# Designing a nanobody against *Hydra* acylphosphatase: the strand face and its edge

## The target and its site

The target is acylphosphatase from *Hydra vulgaris*, a small enzyme of the family that hydrolyses acyl phosphates; the chain used here may be one domain of the protein.

Target sequence: MASPGYNVTVFFEVFGKVQNVFFRKYTQKNARILGLTGWVMNTKENTVVGVIQGNEESVNKMKQWLTNEGSPKSKIEKCLFREEIASSFNTFDIRK

The binder is a nanobody, a single antibody domain that makes most of its contacts through three loops, CDR1 to CDR3.

Starting nanobody: EVQLVESGGGLVQAGGSLRLSCVASGITVDSSVLAWYRQPPGNERDWVATIYRESIFYADSVKGRFTVSRDNAKNTLYLQMNSLEPEDTATYYCWDYGESIWGQGTLVTVSS

The two are predicted to dock like this:
Amino acid sequence: MASPGYNVTVFFEVFGKVQNVFFRKYTQKNARILGLTGWVMNTKENTVVGVIQGNEESVNKMKQWLTNEGSPKSKIEKCLFREEIASSFNTFDIRK
Amino acid sequence: EVQLVESGGGLVQAGGSLRLSCVASGITVDSSVLAWYRQPPGNERDWVATIYRESIFYADSVKGRFTVSRDNAKNTLYLQMNSLEPEDTATYYCWDYGESIWGQGTLVTVSS
């Protein structure tokens, strides 16, 4: 499946109480609802990193969720974003 | 144990080019989320670029001048730096997000 022209690709890193709070599961769920592709994983520094890709409106909504809400038991301290127009993904996966 | 070892730093005149290497062990560069950061003298570490598979992200200050690439056979991440400016002077580090580990760094000095 091709995703020409309008795809925005964003790498994110979320800091705070974001591991062992189902954050990756909720990230995947919200990304899928918004029609985004990409991936998410935990790091050993207790952050969550990943990539979201899709149209600008959906990416912006996901960035807002990652920054301001997160999973119910999470506490988000900071979120960093890096943007690029880049390659396509077909799914949104949790990676190890 | 995971290790990242940077090399290729040195003294170069403004307008010049330099290629940095980051040799990895304990991880594979092909499947890892890796980044280049730099720390100018007396300043904090600044993000330079992140790479995962085919996706590469650059800081605005280096777009068009720096290129990240990998050699999977050598398990090595590269940073090709062109059109260097004195503001690029820094110790350059590679970083692995998954293992959350830094290399030792390699110093790049750009003279005017």
């Amino acid at each position: 499946m091709a995703s020409p022209g309008y795809n925005v690709t964003v790498f994110f890193e979320v800091f705070g109480k974001v591991q062992n709070v189902f954050f990756r599961k909720y990230t995947q769920k919200n990304a899928r609802i918004l029609g985004l592709t990409g991936w998410v994983m935990n790091t050993k520094e207790n952050t969550v990193v990943g990539v979201i890709q899709g149209n600008e409106e959906s990416v912006n909504k996901m960035k807002q969720w990652l920054t301001n809400e997160g999973s119910p038991k999470s506490k988000i301290e900071k979120c960093l974003f890096r943007e690029e127009i880049a390659s396509s993904f077909n799914t949104f996966d949790i990676r190890k | 144990e995971v290790q990242l070892v940077e090399s290729g730093g040195g003294l170069v005149q403004a307008g010049g080019s330099l290629r940095l290497s980051c040799v990895a062990s304990g991880i594979t560069v092909d499947s890892s989320v890796l980044a280049w950061y730099r720390q100018p003298p007396g300043n904090e570490r600044d993000w330079v670029a992140t790479i995962y598979r085919e996706s590469i992200f650059y800081a605005d200050s280096v777009k068009g001048r720096f290129t990240v690439s990998r050699d999977n056979a050598k398990n090595t991440l590269y940073l090709q730096m062109n059109s260097l400016e004195p503001e690029d002077t820094a110790t350059y580090y590679c970083w692995d997000y998954g293992e959350s580990i830094w290399g030792q760094g390699t110093l790049v000095t750009v003279s005017s």

Residues are numbered sequentially along each chain shown, not by an antibody scheme. All structures and binding effects described here come from computation; none has been measured.

The site is mostly a face of β-strands. Target residues Phe11, Trp39, Met41, Val49 and Val51 give it a greasy, partly aromatic surface. Charged groups surround that surface: Arg82, Glu83 and Glu84 on one strand, Lys44 and Glu45 in a loop, and Arg95 nearby.

In the starting model, binder Phe57 in CDR2 lies across Thr9, Val10, Phe11, Val51, Arg82 and Glu84. Binder Tyr97 in CDR3 covers Phe11, Glu13 and Val49, while Val33 in CDR1 meets Phe11, Trp39 and Met41. At the loop, binder Glu99 forms a salt bridge with Lys44, and the side chain of Ser100 hydrogen-bonds to the backbone of Glu45. This nanobody is the first current lead.

## CDR2 and CDR3 over the strands and the Lys44 loop

The first mutant is p.Ser55Tyr/p.Ser100Thr. Its predicted affinity is lower, so the starting nanobody stays the current lead. Ser55, in CDR2, only grazes Ala86, Ser87 and Phe89 of the target, whereas Ser100 sits against Lys44 and Glu45 with its hydrogen bond. The mutant's placement is not predicted reliably, so its new contacts are unknown. Both replacements are bulkier, which may disturb a close fit, but the two effects cannot be separated.

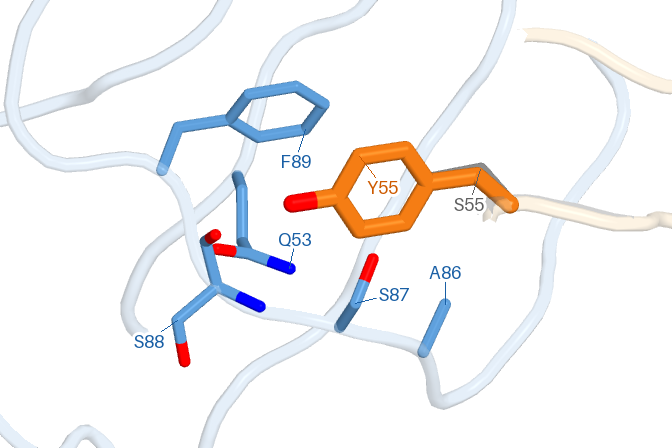
Binder p.Ser55Tyr laid onto the earlier pose, with the old serine in gray, the new tyrosine in orange and target residues including Ala86, Ser87 and Phe89 in blue. Throughout, dashed lines are the polar contacts of just the one model drawn; the text follows the consensus of the predictions, so the two can differ.

Next comes p.Tyr52Trp/p.Tyr97Trp, and here too predicted affinity is lower than for the current lead, which is kept. In that lead, Tyr52 rests on Trp39 and hydrogen-bonds to Arg95, while Tyr97 covers Phe11, Glu13 and Val49. The model gives no dependable position for the two tryptophans. They keep the aromatic character but are larger, so a size mismatch is one possible reason.

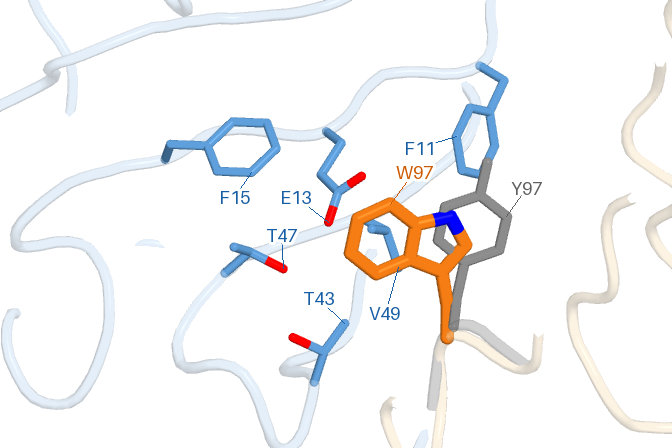
Binder p.Tyr97Trp laid onto the earlier pose, near target residues Phe11, Glu13 and Val49.

The p.Gly98Lys/p.Ser100Leu mutant also has lower predicted affinity, and the starting nanobody is still the current lead. Gly98 pairs backbone to backbone with Lys44, next to Ser100 and its hydrogen bond to Glu45. What replaces these contacts is uncertain in the model. Leucine has no polar group with which to renew the serine's bond, which may contribute; the share due to lysine at position 98 is unknown.

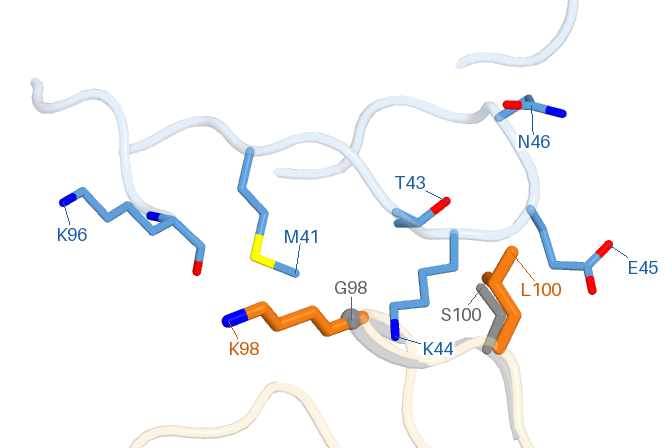
Binder p.Gly98Lys and p.Ser100Leu laid onto the earlier pose, beside target residues Met41, Lys44, Glu45 and Lys96.

## The edge near Ser87, Arg95 and Met41

For p.Glu54Asp/p.Tyr58Phe, predicted affinity is again lower, and the current lead does not change. Both positions are in CDR2 and both are marginal: Glu54 makes slight contact with Ser87, and Tyr58 with Glu84. Aspartate keeps the charge on a shorter side chain, and phenylalanine keeps the ring without the hydroxyl. No trustworthy pose is available for the mutant, and the earlier contacts are too slight to explain the result.

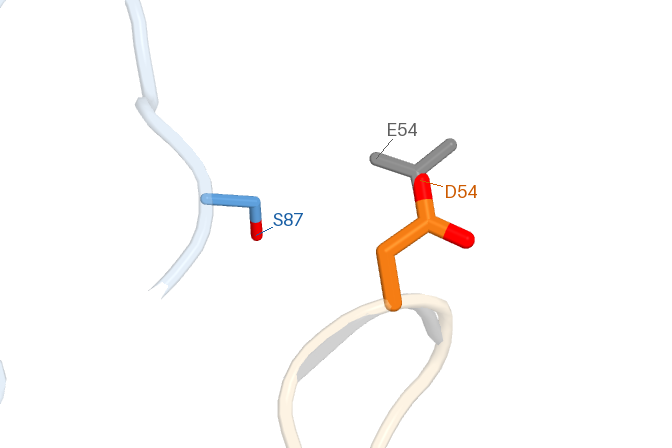
Binder p.Glu54Asp laid onto the earlier pose, facing target residue Ser87.

The p.Glu54Gly/p.Gly98Arg mutant has higher predicted affinity and becomes the current lead. Gly54 still touches Ser87 only lightly. Arg98 keeps the backbone pairing with Lys44 and adds a side chain that lies on Met41 and hydrogen-bonds to the backbone of Lys96. Trp95 of the binder also gains contact with Glu45. These additions may outweigh the cost of placing Arg98 near the like-charged Arg95 of the target, though the removal of Glu54 could matter as well.

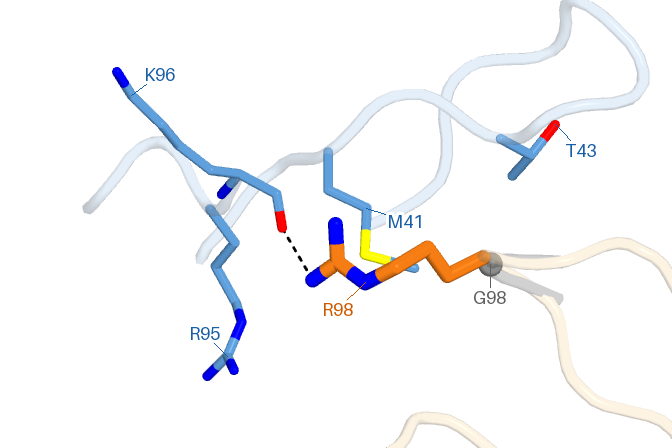
Binder p.Gly98Arg near target residues Met41, Arg95 and Lys96.

With p.Ser31Asp/p.Tyr58Trp added to that lead, predicted affinity is higher once more, and this mutant is carried forward. Ser31, in CDR1, has only slight contact with Arg95. Asp31 forms a salt bridge with that arginine, and its backbone hydrogen-bonds to it. Trp58 has no lasting contact with the target, where Tyr58 had touched Glu83 lightly. Opposite charges meeting at Arg95 offer a plausible reason, but the contribution of Trp58 is not isolated.

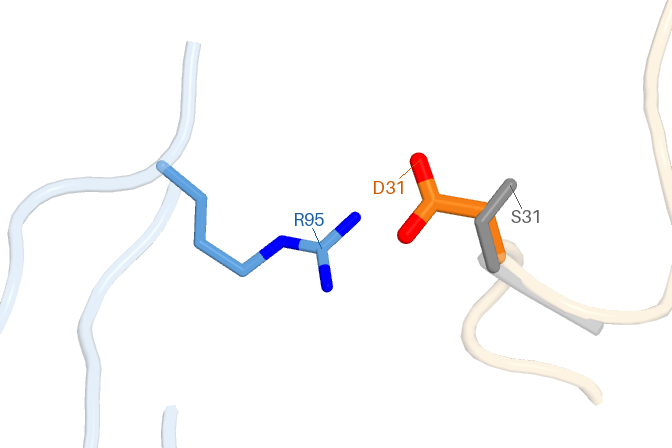
Binder p.Ser31Asp facing target residue Arg95.

## Tyr97 and its neighbours over Phe11 and the Lys44 loop

In the p.Tyr52Gly/p.Tyr97Leu mutant, predicted affinity is much lower, and the current lead is retained. Before the change, Tyr52 touches Trp39, Phe89 and Arg95, with a hydrogen bond to the arginine, and Tyr97 covers Phe11 and Val49. The new arrangement cannot be read with confidence. Glycine has no side chain to fill the first place and leucine has no aromatic ring for the second, so lost contact surface is a likely factor.

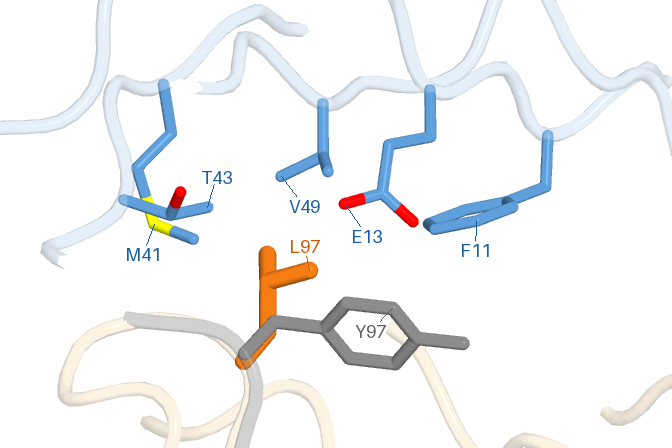
Binder p.Tyr97Leu laid onto the earlier pose, near target residues Phe11, Met41 and Val49.

The p.Tyr97Trp/p.Ser100Val mutant likewise has much lower predicted affinity than the current lead, which remains in place. Tyr97 still lies on Phe11 and Val49 in that lead, and the Ser100 side chain now hydrogen-bonds to the backbones of both Lys44 and Glu45. The mutant's own contacts are unresolved. Valine cannot make those hydrogen bonds, a probable cost, although the larger ring at position 97 may also play a part.

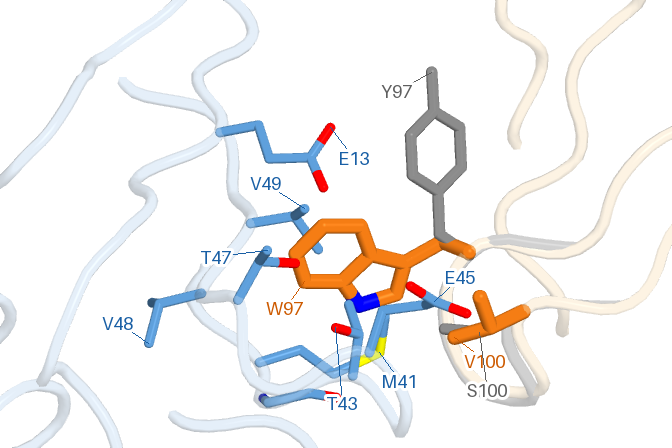
Binder p.Tyr97Trp and p.Ser100Val laid onto the earlier pose, around target residues Glu13, Glu45 and Val49.

With p.Phe57Tyr/p.Ser100Asp the result is much lower predicted affinity, and the current lead stands. Phe57 has the broadest contact of any CDR2 residue, reaching Thr9, Val10, Phe11, Val51, Arg82, Glu83 and Glu84. Tyrosine adds a polar hydroxyl to that ring, while aspartate puts a negative charge where Ser100 meets Glu45. Repulsion between Asp100 and Glu45 is one possible reason, but without a reliable pose it stays a guess.

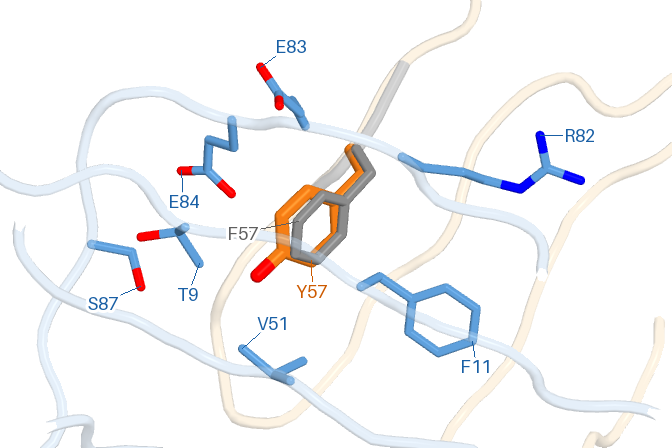
Binder p.Phe57Tyr laid onto the earlier pose, among target residues Phe11, Val51, Arg82 and Glu84.

The p.Tyr97His/p.Glu99Asp mutant has much lower predicted affinity, so nothing is carried forward. Tyr97 covers Phe11 and Val49, and Glu99 holds Lys44 through a salt bridge. Histidine is smaller and more polar than tyrosine; aspartate has the same charge as glutamate but a shorter reach. Either difference could weaken the contact, and the model does not show where the new side chains settle.

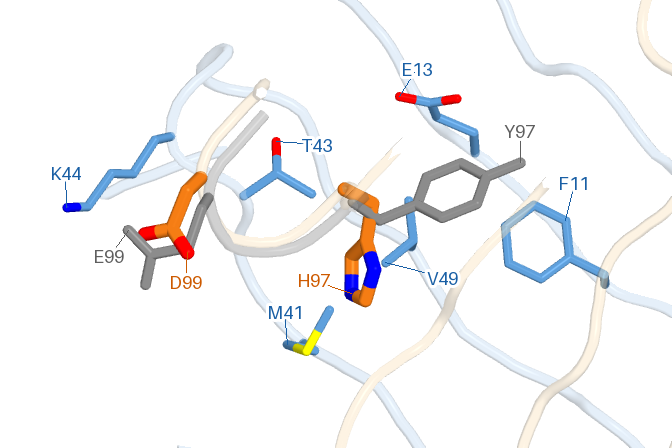
Binder p.Tyr97His and p.Glu99Asp laid onto the earlier pose, near target residues Phe11, Lys44 and Val49.

Histidine appears again in p.Tyr97His/p.Ser100Val, where predicted affinity is much lower and the current lead is unchanged. The contacts at stake are Tyr97 on Phe11 and Val49, and the hydrogen bonds from Ser100 to the backbones of Lys44 and Glu45. The pose is too uncertain to show what survives. Valine's lack of a hydrogen-bonding group is again a reasonable partial explanation, with histidine's share unknown.

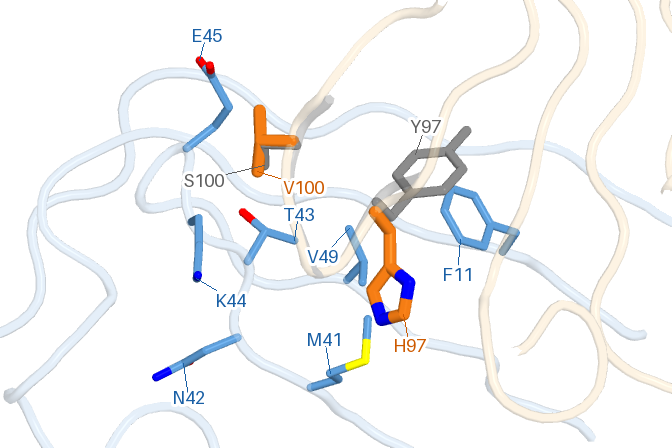
Binder p.Tyr97His and p.Ser100Val laid onto the earlier pose, near target residues Phe11, Lys44, Glu45 and Val49.

## CDR1 and CDR2 around Trp39, Ser87 and Arg95

The p.Asp31Ser/p.Ser55Asp mutant has much lower predicted affinity, and the current lead is kept. Asp31 pairs with Arg95, while Ser55 in this lead hydrogen-bonds to Ser87. Restoring serine at position 31 removes the charge that pairs with the arginine, which may account for part of the drop. The effect of Asp55 cannot be told apart from it, since the mutant's placement is unclear.

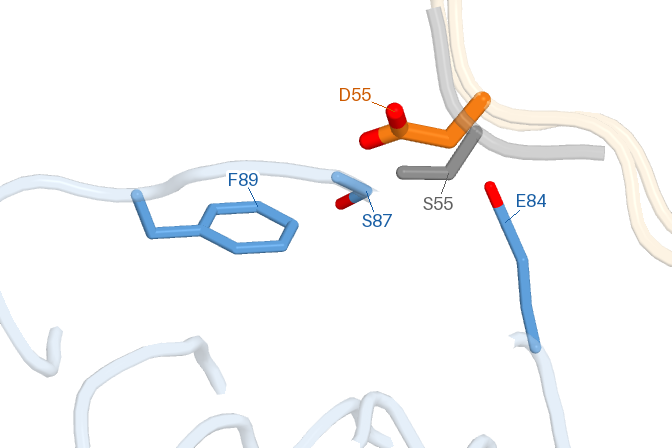
Binder p.Ser55Asp laid onto the earlier pose, near target residues Glu84, Ser87 and Phe89.

Predicted affinity is higher for p.Tyr52Leu/p.Ser55Ala, which becomes the current lead. Leu52 gives up Tyr52's contacts with Phe89 and Arg95, including the hydrogen bond, but stays on Trp39 and reaches Val51. Ala55 exchanges the bond to Ser87 for contact with Ala86. Elsewhere, the backbone of Gly54 gains a hydrogen bond to Ser87 and Lys63 gains a salt bridge with Glu84. In return, Asp31 loses its salt bridge with Arg95, the backbone of Ile56 loses its bond to Glu84, and Tyr97 loses Val49. A nonpolar side chain suits the greasy Trp39 and Val51, a likely but partial reason.

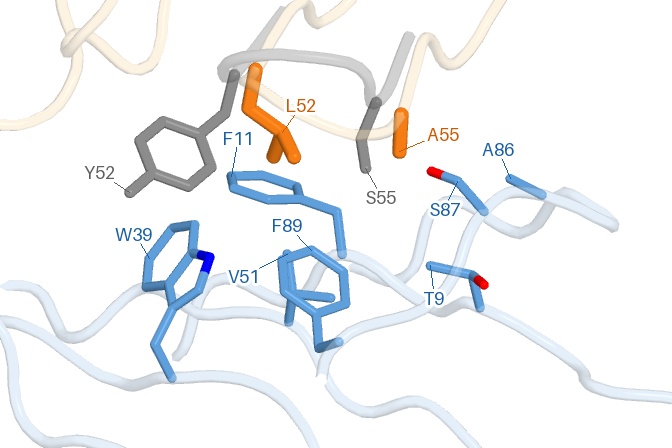
Binder p.Tyr52Leu and p.Ser55Ala near target residues Trp39, Val51, Ala86 and Ser87.

The p.Val33Ala/p.Ile56Asn mutant has higher predicted affinity still, and it replaces the current lead. Val33 touches Phe11, Trp39 and Met41, whereas the smaller Ala33 keeps only Trp39. Leu52 now gains Phe11, and Tyr97 regains Val49. Asn56, like Ile56 before it, makes only slight contact with Glu84. Two hydrogen bonds disappear: from the backbone of Gly54 to Ser87, and from the side chain of Arg98 to the backbone of Lys96. Less bulk at position 33 may let Leu52 settle on Phe11, although Asn56 could also contribute.

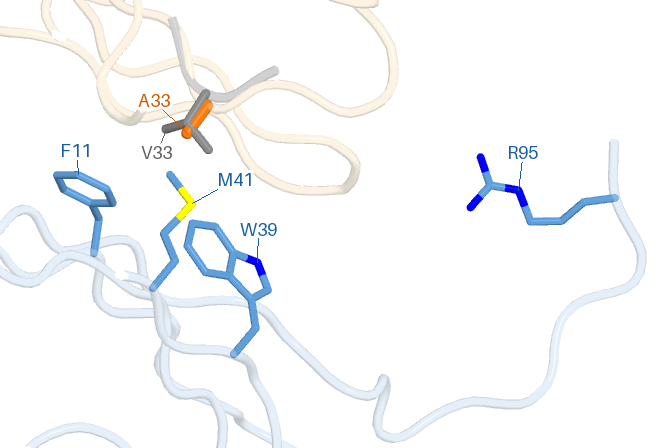
Binder p.Val33Ala near target residues Phe11, Trp39 and Met41.

## CDR2 and CDR3 together on the strand face

For p.Leu52Ile/p.Tyr97Arg, predicted affinity is much lower, leaving the current lead as it is. Leu52 lies on Phe11, Trp39 and Val51, beside Tyr97 on Phe11 and Val49. Isoleucine is as greasy as leucine but differently shaped, while arginine brings a positive charge to a largely nonpolar patch. That charge is a plausible cause, though no dependable pose confirms it.

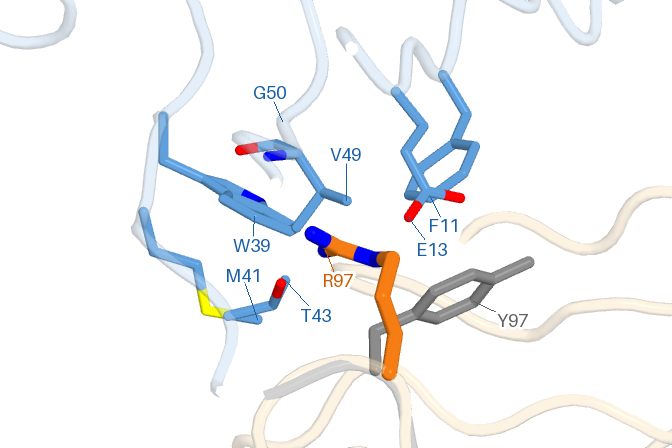
Binder p.Tyr97Arg laid onto the earlier pose, near target residues Phe11, Trp39 and Val49.

The p.Tyr97Thr/p.Glu99Arg mutant has much lower predicted affinity than the current lead, which is retained. Threonine is far smaller than the tyrosine that covers Phe11 and Val49. Arg99 takes the place of the glutamate that pairs with Lys44, so like charges would meet there. This repulsion may explain part of the fall, but the modelled position is not firm enough to divide the effect.

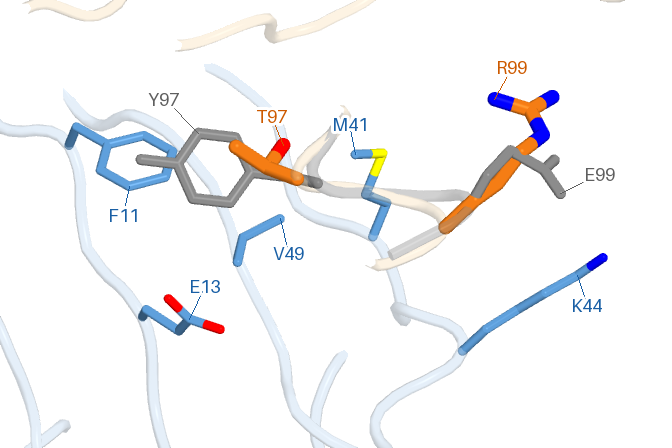
Binder p.Tyr97Thr and p.Glu99Arg laid onto the earlier pose, near target residues Phe11, Lys44 and Val49.

With p.Thr50Tyr/p.Ser100Tyr, predicted affinity is much lower and the current lead holds. Thr50 is a small CDR2 residue against Phe11; Ser100 hydrogen-bonds to the backbones of Lys44 and Glu45. Two large rings replace two small side chains, and crowding is a fair inference, although the mutant's actual contacts remain unknown.

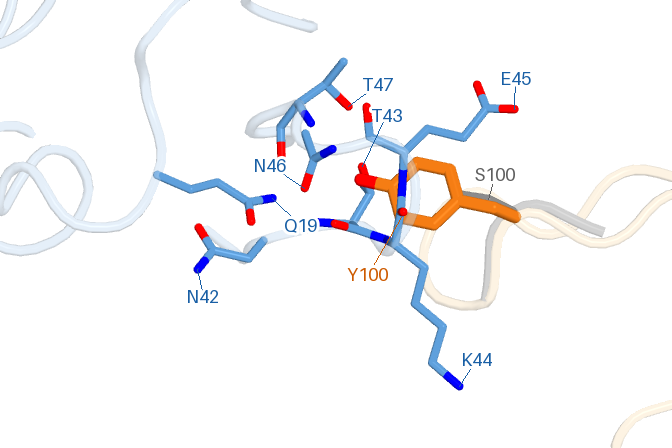
Binder p.Ser100Tyr laid onto the earlier pose, near target residues Lys44, Glu45 and Asn46.

The p.Asn56Leu/p.Arg98Val mutant has much lower predicted affinity, and the current lead is again unchanged. This time the contacts can be compared. Val98 keeps both the contact with Met41 and the backbone pairing with Lys44, and the backbone of Leu56 gains a hydrogen bond to Glu84. Leu52 adds Met41 and Gly50, and Arg53 adds Trp39, while Ala33 loses Trp39. These changes do not explain so large a drop.

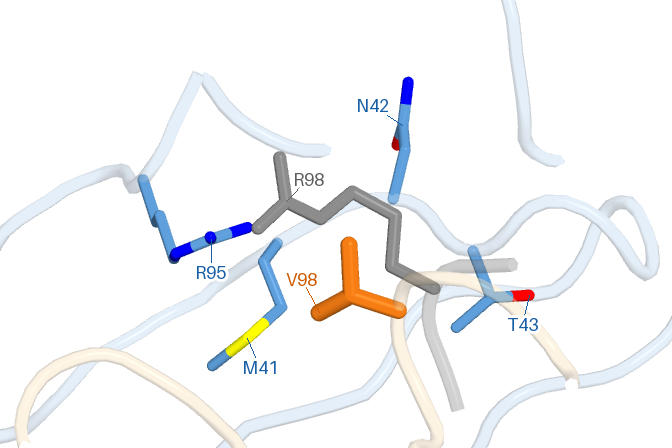
Binder p.Arg98Val near target residues Met41, Thr43 and Arg95.

## The best predicted nanobody

The overall best is the mutant that brings in p.Val33Ala/p.Ile56Asn, on top of the earlier p.Ser31Asp, p.Tyr52Leu, p.Glu54Gly, p.Ser55Ala, p.Tyr58Trp and p.Gly98Arg. Its predicted affinity is much higher than that of the starting nanobody, and its modelled interface is confident.

Best nanobody sequence: EVQLVESGGGLVQAGGSLRLSCVASGITVDDSALAWYRQPPGNERDWVATILRGANFWADSVKGRFTVSRDNAKNTLYLQMNSLEPEDTATYYCWDYRESIWGQGTLVTVSS

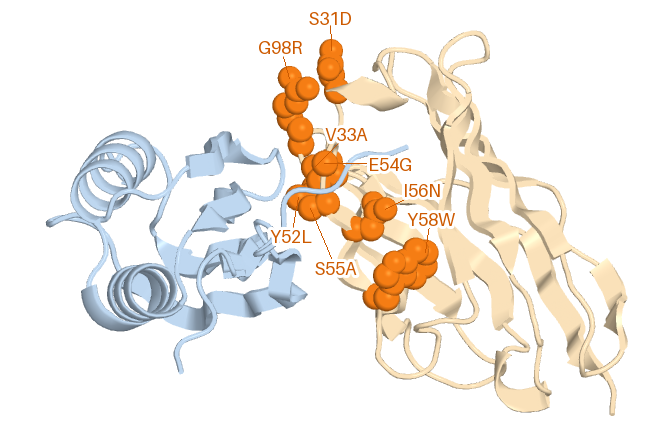
The whole complex, with the target in pale blue, the binder in pale orange and the side chains that differ from the start as orange spheres.

## What this target wants from a binder

The predictions favor a greasy centre with polar and charged contacts around it. At the centre, binder Tyr97 covers Phe11 and Val49. Tryptophan, leucine, histidine, arginine and threonine there all accompany lower predicted affinity, always beside a second mutation, so keeping tyrosine is the safer choice. Phe57 spans the strands from Thr9 to Glu84; its one replacement, tyrosine, is also untested alone.

Position 52 favors leucine over Phe11, Trp39 and Val51, with a small alanine at position 33 beside it. Tryptophan, glycine and isoleucine at 52 all come with lower predictions, again in pairs. Thr50, against Phe11, is best left small until a larger residue is tested singly.

At the Lys44 loop, Ser100 suits a small side chain that hydrogen-bonds to the backbone. Threonine, leucine, valine, aspartate and tyrosine all appear in mutants with lower predicted affinity. Glu99 offers the negative charge that Lys44 can pair with; both a shorter acid and a positive residue accompany large drops. Arg98 is favored over the original glycine, but its benefit is not isolated, and the contacts do not show why valine does so poorly there.

At the edge, the case is softer. Asp31 enters with a salt bridge to Arg95, yet predicted affinity rises again after that bridge is lost, so the bridge is not clearly essential. Alanine at position 55 is preferred in combination, while tyrosine and aspartate are not. Positions 54, 56 and 58 touch the target too lightly for firm rules.

Avoid, then, bulk or lost hydrogen bonding at Ser100, positive charge facing Lys44, and charge over Phe11 and Val49. Testing the paired mutations singly would show which of these preferences stand on their own.